The target is the bacterial DUF6922 domain-containing protein, and the binder is an antibody Fv with one heavy and one light chain, each numbered sequentially from its first residue.

Target sequence: MPEKMYALFWEYDPQTLSLDRDRDLIIGRVLSAAGWDGVRWLLSEFGESALTEWILRSRGKNLSPPRLRFWELVLSLPRSRVDEWLSEPGRKIWEERTAS

Starting binder, heavy chain then light chain: VH: EVQLVESGGGLVQPGGSLRLSCAASGFDLDFYFLHWVRQAPGKGLEWVASIWSLGDETSYADSVKGRFTISADTSKNTAYLQMNSLRAEDTAVYYCARDIFLKGDIYLHVFFDYWGQGTLVTVSS VL: DIQMTQSPSSLSASVGDRVTITCRASQSISSGSLAWYQQKPGKAPKLLIYSTSNLASGVPSRFSGSRSGTDFTLTISSLQPEDFATYYCQQDSGSFTYTFGQGTKVELK

Modelled complex:
């Protein structure tokens, strides 16, 4: 994992994170919070197909509405699926976590 | 239809301040880069500043660091360039431009495909 | 910090001429990072070529781009009256910074 990503993992020692063991944590955090370097790294490291499968499996739960629309564009996610996920009542919990 | 409309240019004295606006329509500023590029009279293009609101990222050319601030109000779909401590060499037409070329190698590099018409800033005593 | 140096700074040519403009990077860059723009007086620039050699939408096939090492080349195979303009290369550093070459003005001879 590039040193540029270490700030996203402030509650860990980033040097102890493994792309194999901590894959879901790393992908989820970088998708939801990374700057441009992180977006480019994620696409280069995992590819569009793996990231698409990851977001479909998670239903975009950890992503803010703008982040989810961004990845819909980048990964060509089904618009109707993203619309469904964004309209779910449970997303208020996610929004409160990211607002503070 | 993607459109970018700059405003706020004018005549200002050296040491003064000016705020430029770039009103975007046809796309959401939330997840595109927005750039300011300037061109002094009779001179070439110079990149000035960029913002990516989604990633909370800004970047500045060395010539303007500490004097200019780029920002965006995504609820108004508008970007801004606050220019302080203006100098004669800041005299230019200021363009705003959208990035992201969605065909081919679209997510790895940034190119300026949509441009506004520009707004003139003149810094003169 | 990557500098882009264009040559020539200006040239004169006739309709039908083959025109070649070079942009040199101060260090190795990827082909994906370089674009060419056309600008006519009083107008905003227009994207012409991206990623070294790909034509932007609506750009005539007489325009082409190539590279050799750190030298990137824009070629107009048969200059047309509407091609008299100033041309700029642009590099995306990958570090969220961007650099233009100083421009090449193509004038009617």
């Amino acid at each position: 994992m590039p040193e540029k990503m270490y700030a996203l993992f402030w509650e860990y020692d980033p040097q102890t994170l493994s792309l194999d063991r901590d894959r879901d944590l790393i992908i989820g955090r970088v998708l939801s919070a990374a700057g441009w370097d992180g977006v480019r790294w994620l696409l280069s490291e995992f590819g569009e197909s793996a990231l698409t499968e990851w977001i479909l499996r998670s239903r975009g739960k950890n992503l803010s509405p703008p982040r989810l629309r961004f990845w819909e564009l980048v990964l060509s996610l089904p618009r109707s699926r993203v619309d469904e996920w964004l309209s779910e009542p449970g997303r208020k919990i996610w929004e409160e976590r990211t607002a503070s | 239809e993607v459109q970018l409309v700059e405003s706020g240019g004018g005549l200002v004295q050296p040491g003064g301040s000016l705020r430029l606006s770039c009103a975007a329509s046809g796309f959401d500023l939330d997840f595109y880069f927005l750039h300011w590029v300037r061109q002094a009279p009779g001179k070439g293009l110079e990149w000035v500043a960029s913002i990516w609101s989604l990633g909370d990222e800004t970047s500045y050319a060395d010539s303007v660091k500490g004097r200019f601030t780029i920002s965006a109000d995504t609820s108004k779909n508008t970007a801004y360039l606050q220019m302080n401590s203006l100098r004669a060499e800041d005299t230019a037409v200021y363009y705003c431009a959208r990035d992201i070329f969605l065909k081919g190698d679209i997510y790895l590099h940034v190119f300026f495909d949509y441009w506004g018409q520009g707004t003139l800033v003149t810094v003169s005593s | 910090d990557i500098q882009m140096t264009q040559s020539p700074s200006s040239l004169s040519a006739s309709v039908g001429d083959r025109v070649t403009i070079t942009c040199r990077a101060s260090q190795s860059i990827s082909s994906g990072s370089l674009a060419w723009y056309q600008q006519k007086p009083g107008k905003a620039p227009k994207l012409l070529i991206y990623s070294t050699s790909n034509l932007a939408s609506g750009v005539p096939s007489r325009f082409s781009g190539s590279r050799s090492g750190t030298d990137f080349t824009l070629t107009i195979s048969s200059l047309q009256p509407e091609d008299f303009a100033t041309y700029y290369c642009q590099q995306d550093s990958g570090s969220f910074t961007y650099t233009f070459g100083q421009g090449t003005k193509v004038e009617l001879k």

Structures and binding outcomes here are all computed, not measured, so experiments may show something different.

Our model estimates that heavy-chain F31L + F33L boosts binding, and the design becomes the running best. Both residues sit in CDR-H1. Phe31 lies against Arg69, Phe70 and Leu73 of the target, while Phe33 covers target Trp36. As leucines, both stay in place: Leu31 keeps Arg69 and Phe70 but gives up Leu73, and Leu33 still covers Trp36. Each mutation swaps an aromatic ring for a smaller, still greasy side chain. The contacts don't explain the gain, since none are added, and the two mutations are not separated here.

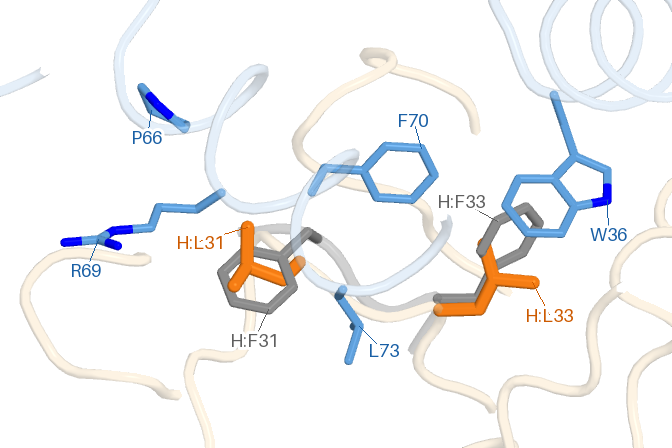
Heavy-chain F31L and F33L beside target residues Trp36, Pro66, Arg69, Phe70 and Leu73, with the old side chains in gray, the new ones in orange and the target's residues in blue. Throughout, dashed lines are the polar contacts of just the one model drawn; the discussion ignores those that don't recur across predictions.

The binding call for heavy-chain E57Y + light-chain S95H against the target is a predicted loss, so the running best stays as it is. Heavy-chain Glu57, in CDR-H2, rests on target Gly35, and its side chain hydrogen-bonds to the backbone of target Trp36. Tyr57 leans on Trp36 instead and loses that hydrogen bond. In CDR-L3, light-chain Ser95 only grazes target Asp37, and His95 makes no lasting contact at all. Light-chain Phe96 gains contacts with Trp36 and Asp37, yet the design still falls behind. Losing the polar link at position 57 may contribute, though the histidine arrives at the same time.

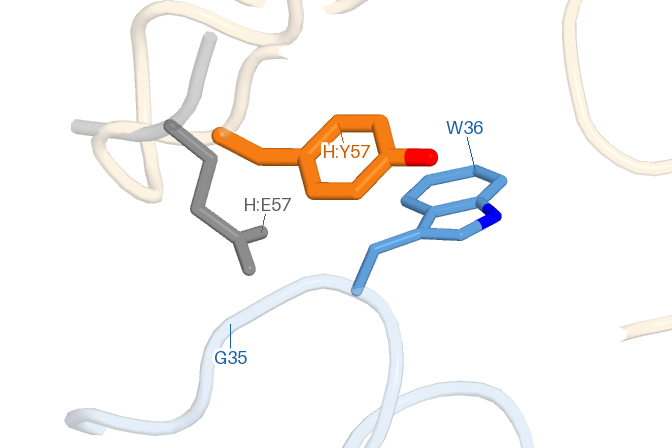
Heavy-chain E57Y beside target residues Gly35 and Trp36.

Looking at heavy-chain L33F + G55L, the predicted binding verdict is strongly unfavorable, and the design is dropped. L33F restores the original CDR-H1 phenylalanine, which covers target Trp36 just as Leu33 does. In CDR-H2, Gly55 merely brushes target Arg67, whereas Leu55 sits against both Gly35 and Arg67. On paper the interface gains contact, so the contacts don't explain the large drop. One possibility is that the added bulk is poorly accommodated, but this design can't say at which position.

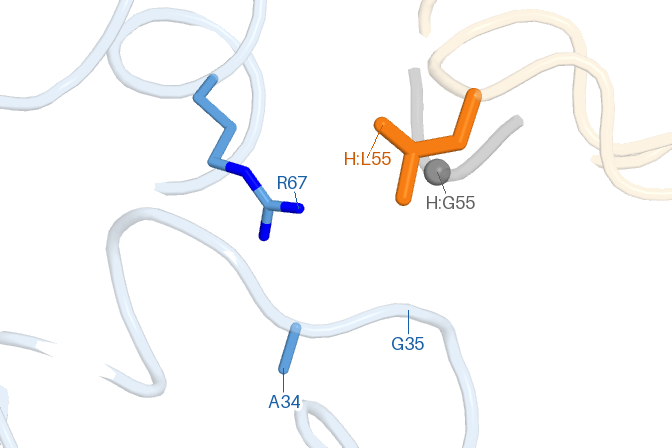
Heavy-chain G55L beside target residues Ala34, Gly35 and Arg67.

Entry for heavy-chain L54E + Y107E; relative to the running best, predicted binding deteriorates sharply, and neither mutation is kept. Leu54, in CDR-H2, nestles among Pro66, Arg67 and Phe70 of the target. Glu54 forms a salt bridge with Arg67 and a hydrogen bond to Ser64, and still touches Pro66 and Arg67, but it abandons Phe70. In CDR-H3, Tyr107 lies on target Leu43 and its backbone hydrogen-bonds to Arg40; Glu107 keeps neither contact. Nearby, heavy-chain Leu31 trades Phe70 for Pro66, and light-chain Phe96 picks up Trp36. A likely reason for the loss is that charged side chains replace ones that cover nonpolar surface, and the new salt bridge does not make up for it.

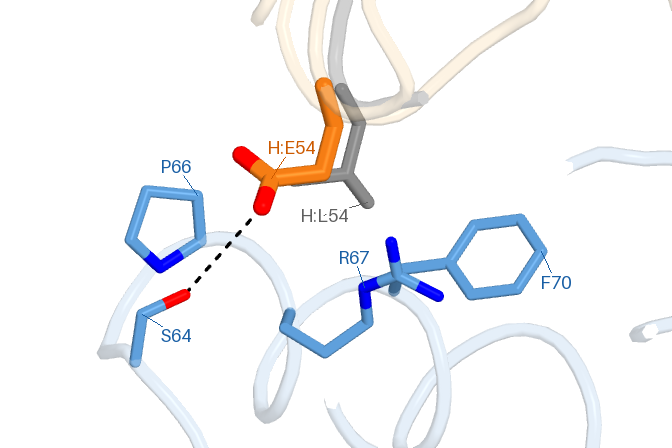
Heavy-chain L54E beside target residues Ser64, Pro66, Arg67 and Phe70.

Introduced into the binder, heavy-chain E57D + H109Y with light-chain F96L gives a predicted affinity that is improved, and all three mutations are carried forward. Asp57 is shorter than glutamate and loses touch with target Gly35, but its side chain keeps the hydrogen bond to the backbone of Trp36. In CDR-H3, His109 and Tyr109 alike only skim target Arg40. In CDR-L3, light-chain Phe96 has no stable partner, while Leu96 settles against Trp36. Next to it, light-chain Ser95 now hydrogen-bonds to target Asp37 through both its backbone and its side chain. The new light-chain contacts are a plausible source of the gain, but the three mutations are not tested apart.

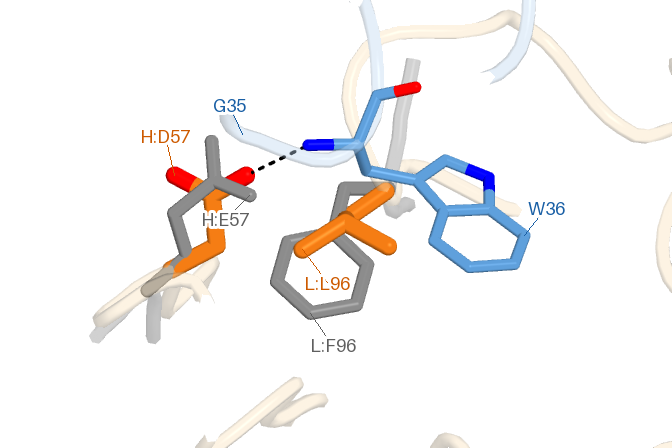
Heavy-chain E57D and light-chain F96L beside target residues Gly35 and Trp36.

It is the heavy-chain Y107M + Y109D variant whose binding to the target is assessed here, and that binding is predicted to be about on par with that of the running best, which therefore stays. Both positions are in CDR-H3. In the running best, Tyr107 has no lasting partner on the target, and Met107 does little more than brush Arg40. Tyr109 skims Arg40, whereas Asp109 forms a salt bridge with it. The opposite charges suit each other, yet the extra salt bridge brings no predicted benefit overall. It may be offset by something the contacts don't show.

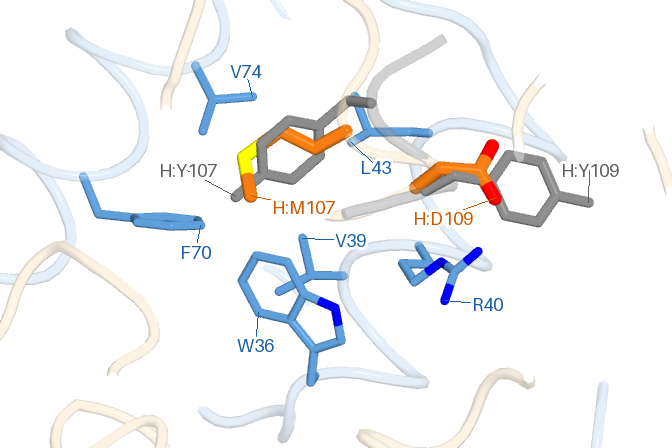
Heavy-chain Y107M and Y109D beside target residues Trp36, Val39, Arg40, Leu43, Phe70 and Val74.

Our model estimates that heavy-chain L31F + V110D leaves binding about unchanged, and the running best stays. Phe31 regains target Leu73 while holding Arg69 and Phe70. In CDR-H3, Val110 rests on target Trp36; Asp110 instead hydrogen-bonds to Trp36 and forms a salt bridge with Arg40. Light-chain Ser95 loses its side-chain hydrogen bond to Asp37 but keeps the one from its backbone. The new polar contacts may roughly balance the nonpolar contact and hydrogen bond that are lost.

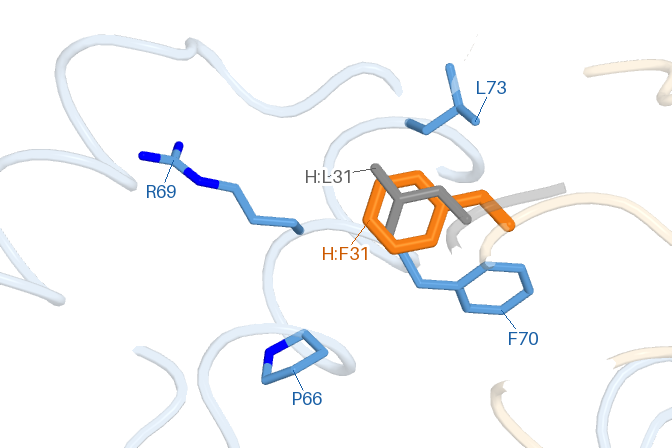
Heavy-chain L31F beside target residues Pro66, Arg69, Phe70 and Leu73.

The binding call for heavy-chain L31F + W52E + Y107H against the target is a large predicted loss, and the design is set aside. In the running best, Trp52 of CDR-H2 spreads over Gly35, Trp36, Val39 and Phe70 of the target, Leu31 covers Arg69 and Phe70, and Tyr107 has no stable contact. The model can't place any of the three new side chains with confidence, so their contacts can't be described. The most plausible cause is replacing a broad aromatic side chain with a small charged one at position 52, but the design does not isolate it.

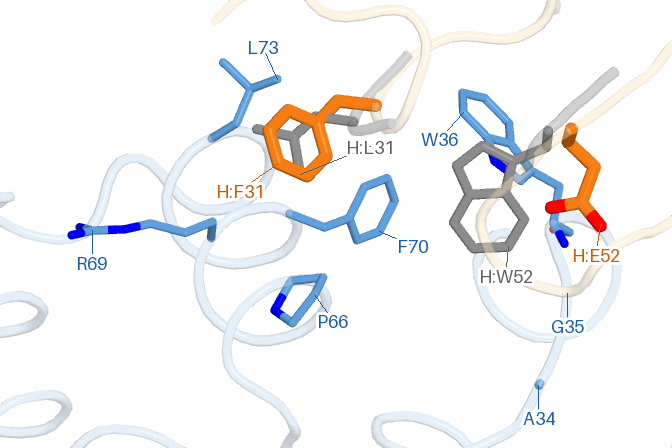
Heavy-chain W52E and L31F beside target residues Ala34, Gly35, Trp36, Pro66, Arg69, Phe70 and Leu73.

Looking at heavy-chain L29I with light-chain M96 in place of Leu96 (L96M), the predicted binding verdict is neutral, and the running best is kept. Heavy-chain residue 29, in CDR-H1, has no stable contact with the target as either leucine or isoleucine. Light-chain Met96 covers target Trp36 as Leu96 does. Both mutations exchange one nonpolar side chain for another of similar size, which fits the lack of change.

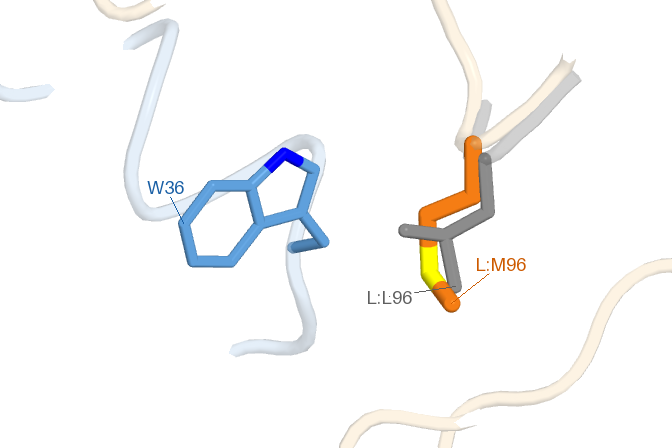
Light-chain L96M beside target residue Trp36.

Entry for heavy-chain L108W with light-chain G94D; relative to the running best, predicted binding deteriorates sharply, and neither mutation is retained. In CDR-H3, Leu108 covers target Leu43 and its backbone hydrogen-bonds to Arg40. Trp108 keeps both contacts and reaches Glu48 as well. In CDR-L3, Gly94 just grazes Arg40, while Asp94 grazes both Arg40 and Asp37. Heavy-chain Phe101 gains Val74 and the backbone of light-chain Ser93 gains a hydrogen bond to Arg40, but light-chain Ser95 loses both of its hydrogen bonds to Asp37. Placing a second negative charge near Asp37 may be part of the problem.

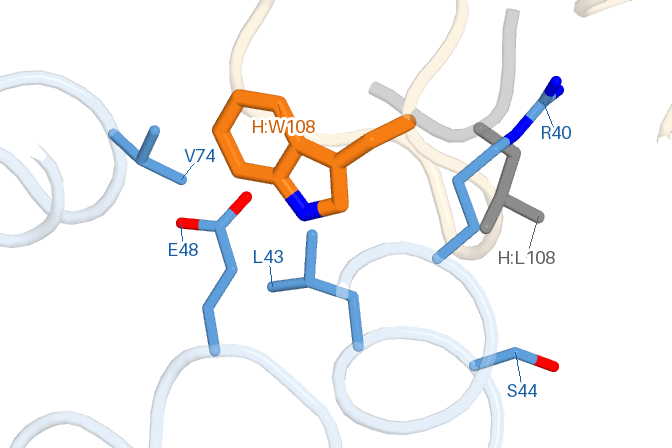
Heavy-chain L108W beside target residues Arg40, Leu43, Ser44, Glu48 and Val74.

Introduced into the binder, heavy-chain K103F with light-chain L96V gives a predicted affinity that is compromised, so the running best holds. Lys103, in CDR-H3, hydrogen-bonds to target Ser76. Phe103 gives that up and lies against Leu43 and Val74. Light-chain Val96 still covers Trp36, but neighboring Ser95 loses both hydrogen bonds to Asp37. The lost polar contacts may outweigh the added nonpolar ones, though which mutation is responsible stays open.

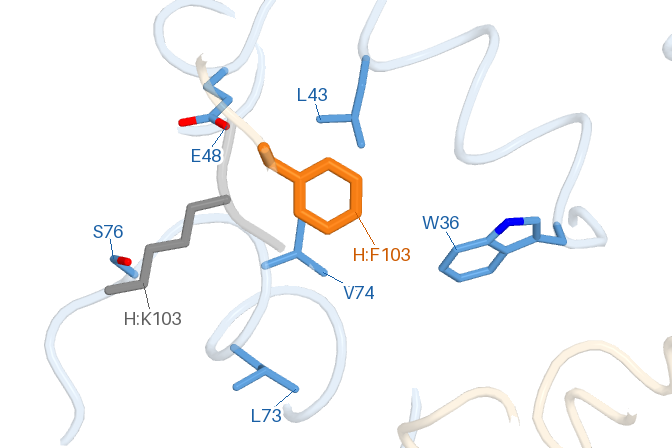
Heavy-chain K103F beside target residues Trp36, Leu43, Glu48, Leu73, Val74 and Ser76.

It is the heavy-chain L31F + L33F variant whose binding to the target is assessed here, and that binding is predicted to be far weaker than that of the running best, which remains in place. This brings back both original CDR-H1 phenylalanines. Phe31 touches Pro66 and Arg69 but no longer Phe70, and Phe33 covers Trp36 as Leu33 does. Light-chain Ser95 again loses both hydrogen bonds to Asp37. The larger rings may fit this version of the interface less well, and the changes at the two positions are not separated.

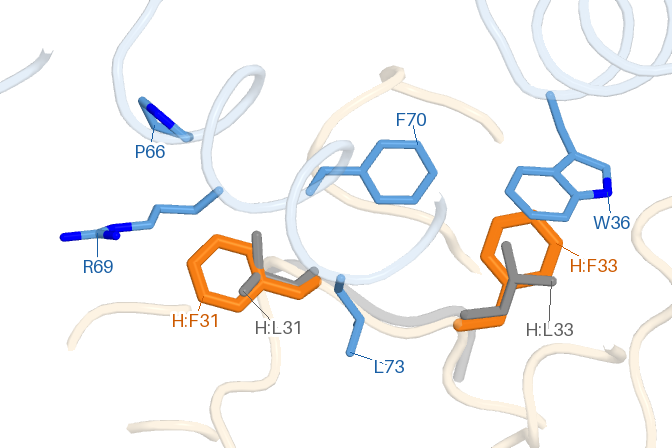
Heavy-chain L31F and L33F beside target residues Trp36, Pro66, Arg69, Phe70 and Leu73.

Our model estimates that heavy-chain W52V with light-chain D92A strongly diminishes binding, and the design is not carried forward. Trp52 covers Gly35, Trp36, Val39 and Phe70, and light-chain Asp92, in CDR-L3, forms a salt bridge with target Arg40. Neither Val52 nor Ala92 is placed confidently. Valine is nonpolar but much smaller than tryptophan, and alanine has no charge to offer Arg40, so either change could plausibly hurt.

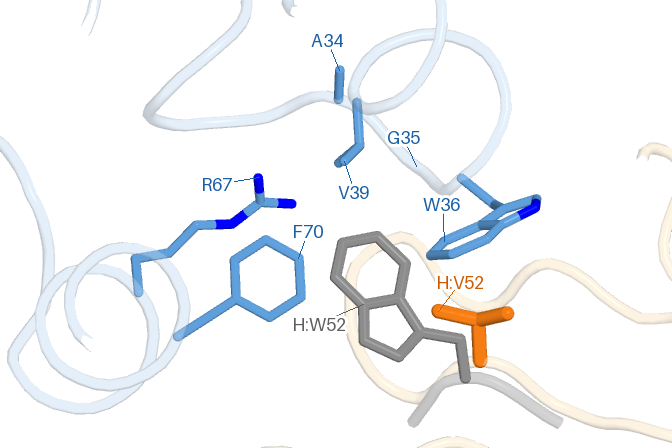
Heavy-chain W52V beside target residues Ala34, Gly35, Trp36, Val39, Arg67 and Phe70.

The binding call for heavy-chain D99N + Y107G against the target is a predicted gain, and the design becomes the new running best. Both residues are in CDR-H3. Residue 99 has no stable contact with the target before or after. Tyr107 has none either, but the backbone of Gly107 hydrogen-bonds to Arg40, while the backbone of Leu108 lets go of the same residue. Phe101 also gains contact with Val74. Since the Tyr107 side chain has no stable partner, removing it may cost little and let the loop settle differently, though the part played by D99N is unknown.

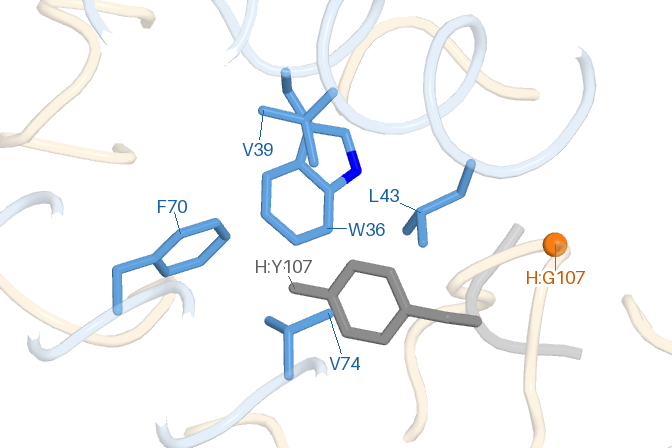
Heavy-chain Y107G beside target residues Trp36, Val39, Leu43, Phe70 and Val74.

Looking at heavy-chain F101W + V110K, the predicted binding verdict is unfavorable, and the running best stays. In CDR-H3, Phe101 reaches Trp36, Phe70, Leu73 and Val74 of the target; Trp101 keeps only Val74. Val110 rests on Trp36, whereas Lys110 brings a positive charge close to Arg40. Gly107 loses its backbone hydrogen bond to Arg40, and Leu108 loses Trp36. Repulsion between Lys110 and Arg40 is a plausible contributor, and Asp110, with the opposite charge, was predicted to be tolerated earlier.

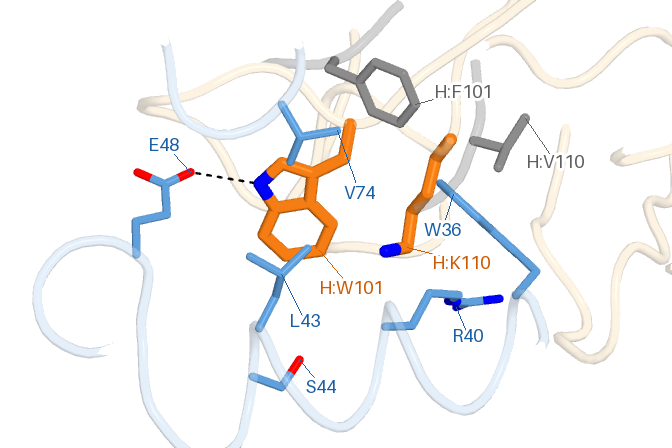
Heavy-chain F101W and V110K beside target residues Trp36, Arg40, Leu43, Ser44, Glu48 and Val74, with the old binder laid onto the new pose.

Entry for heavy-chain L31I + W52E + G104R; relative to the running best, predicted binding deteriorates sharply, and all three mutations are dropped. Leu31 touches Pro66, Arg69, Phe70 and Leu73, but Ile31 keeps only Arg69 and Phe70. Trp52 covers Gly35, Trp36, Val39, Arg67 and Phe70, but Glu52 keeps only Trp36. In CDR-H3, the backbone of Gly104 hydrogen-bonds to Glu48, and Arg104 makes no lasting contact. Asp30 gains Pro66 and the backbone of Leu54 gains a hydrogen bond to Arg67, which is not enough to compensate. The lost coverage at position 52 is a likely contributor.

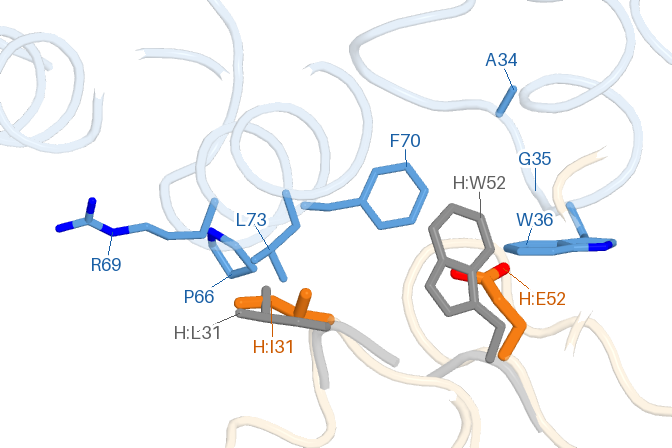
Heavy-chain W52E and L31I beside target residues Ala34, Gly35, Trp36, Pro66, Arg69, Phe70 and Leu73.

The overall best is the design that introduced D99N + Y107G. It carries heavy-chain F31L, F33L, E57D, D99N, Y107G and H109Y with light-chain F96L, and its binding is predicted to be far better than that of the starting design.

Final binder, heavy chain then light chain: VH: EVQLVESGGGLVQPGGSLRLSCAASGFDLDLYLLHWVRQAPGKGLEWVASIWSLGDDTSYADSVKGRFTISADTSKNTAYLQMNSLRAEDTAVYYCARNIFLKGDIGLYVFFDYWGQGTLVTVSS VL: DIQMTQSPSSLSASVGDRVTITCRASQSISSGSLAWYQQKPGKAPKLLIYSTSNLASGVPSRFSGSRSGTDFTLTISSLQPEDFATYYCQQDSGSLTYTFGQGTKVELK

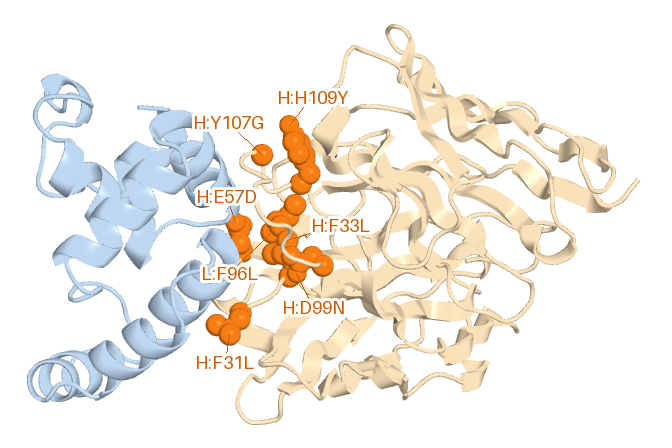
The whole final complex, with the target in pale blue, the binder in pale orange and the side chains that differ from the start shown as orange spheres.

The predictions favor a binder that covers a largely nonpolar patch on this target and adds a few well-placed polar contacts. Heavy-chain position 52 wants a broad aromatic: Trp52 spans Gly35 to Phe70, and every design that replaces it, with glutamate or valine, does far worse, though always alongside other mutations. Position 54 appears to want a nonpolar side chain such as leucine against Pro66, Arg67 and Phe70. Position 33 seems to prefer leucine to phenylalanine over Trp36, again judged only in combinations. Position 31 is less clear, since leucine is in the best design but phenylalanine is tolerated in one pairing.

In CDR-H3, Phe101 is worth keeping for its reach across Trp36, Phe70, Leu73 and Val74, and glycine does well at 107, where a side chain seems unnecessary. Around Arg40, negative charge is tolerated at heavy-chain 109 and 110 without a predicted gain, and light-chain Asp92 supplies a salt bridge that is probably worth keeping. A positive charge at heavy-chain 110 is best avoided. At heavy-chain 57, a short acidic side chain that hydrogen-bonds to the backbone of Trp36 looks better than tyrosine. In the light chain, leucine or methionine suits position 96 against Trp36, and Ser95 is best left free to hydrogen-bond to Asp37. Extra bulk at heavy-chain Gly55 or Gly104 is a risk, though neither was tested alone. More contacts don't by themselves mean better predicted binding.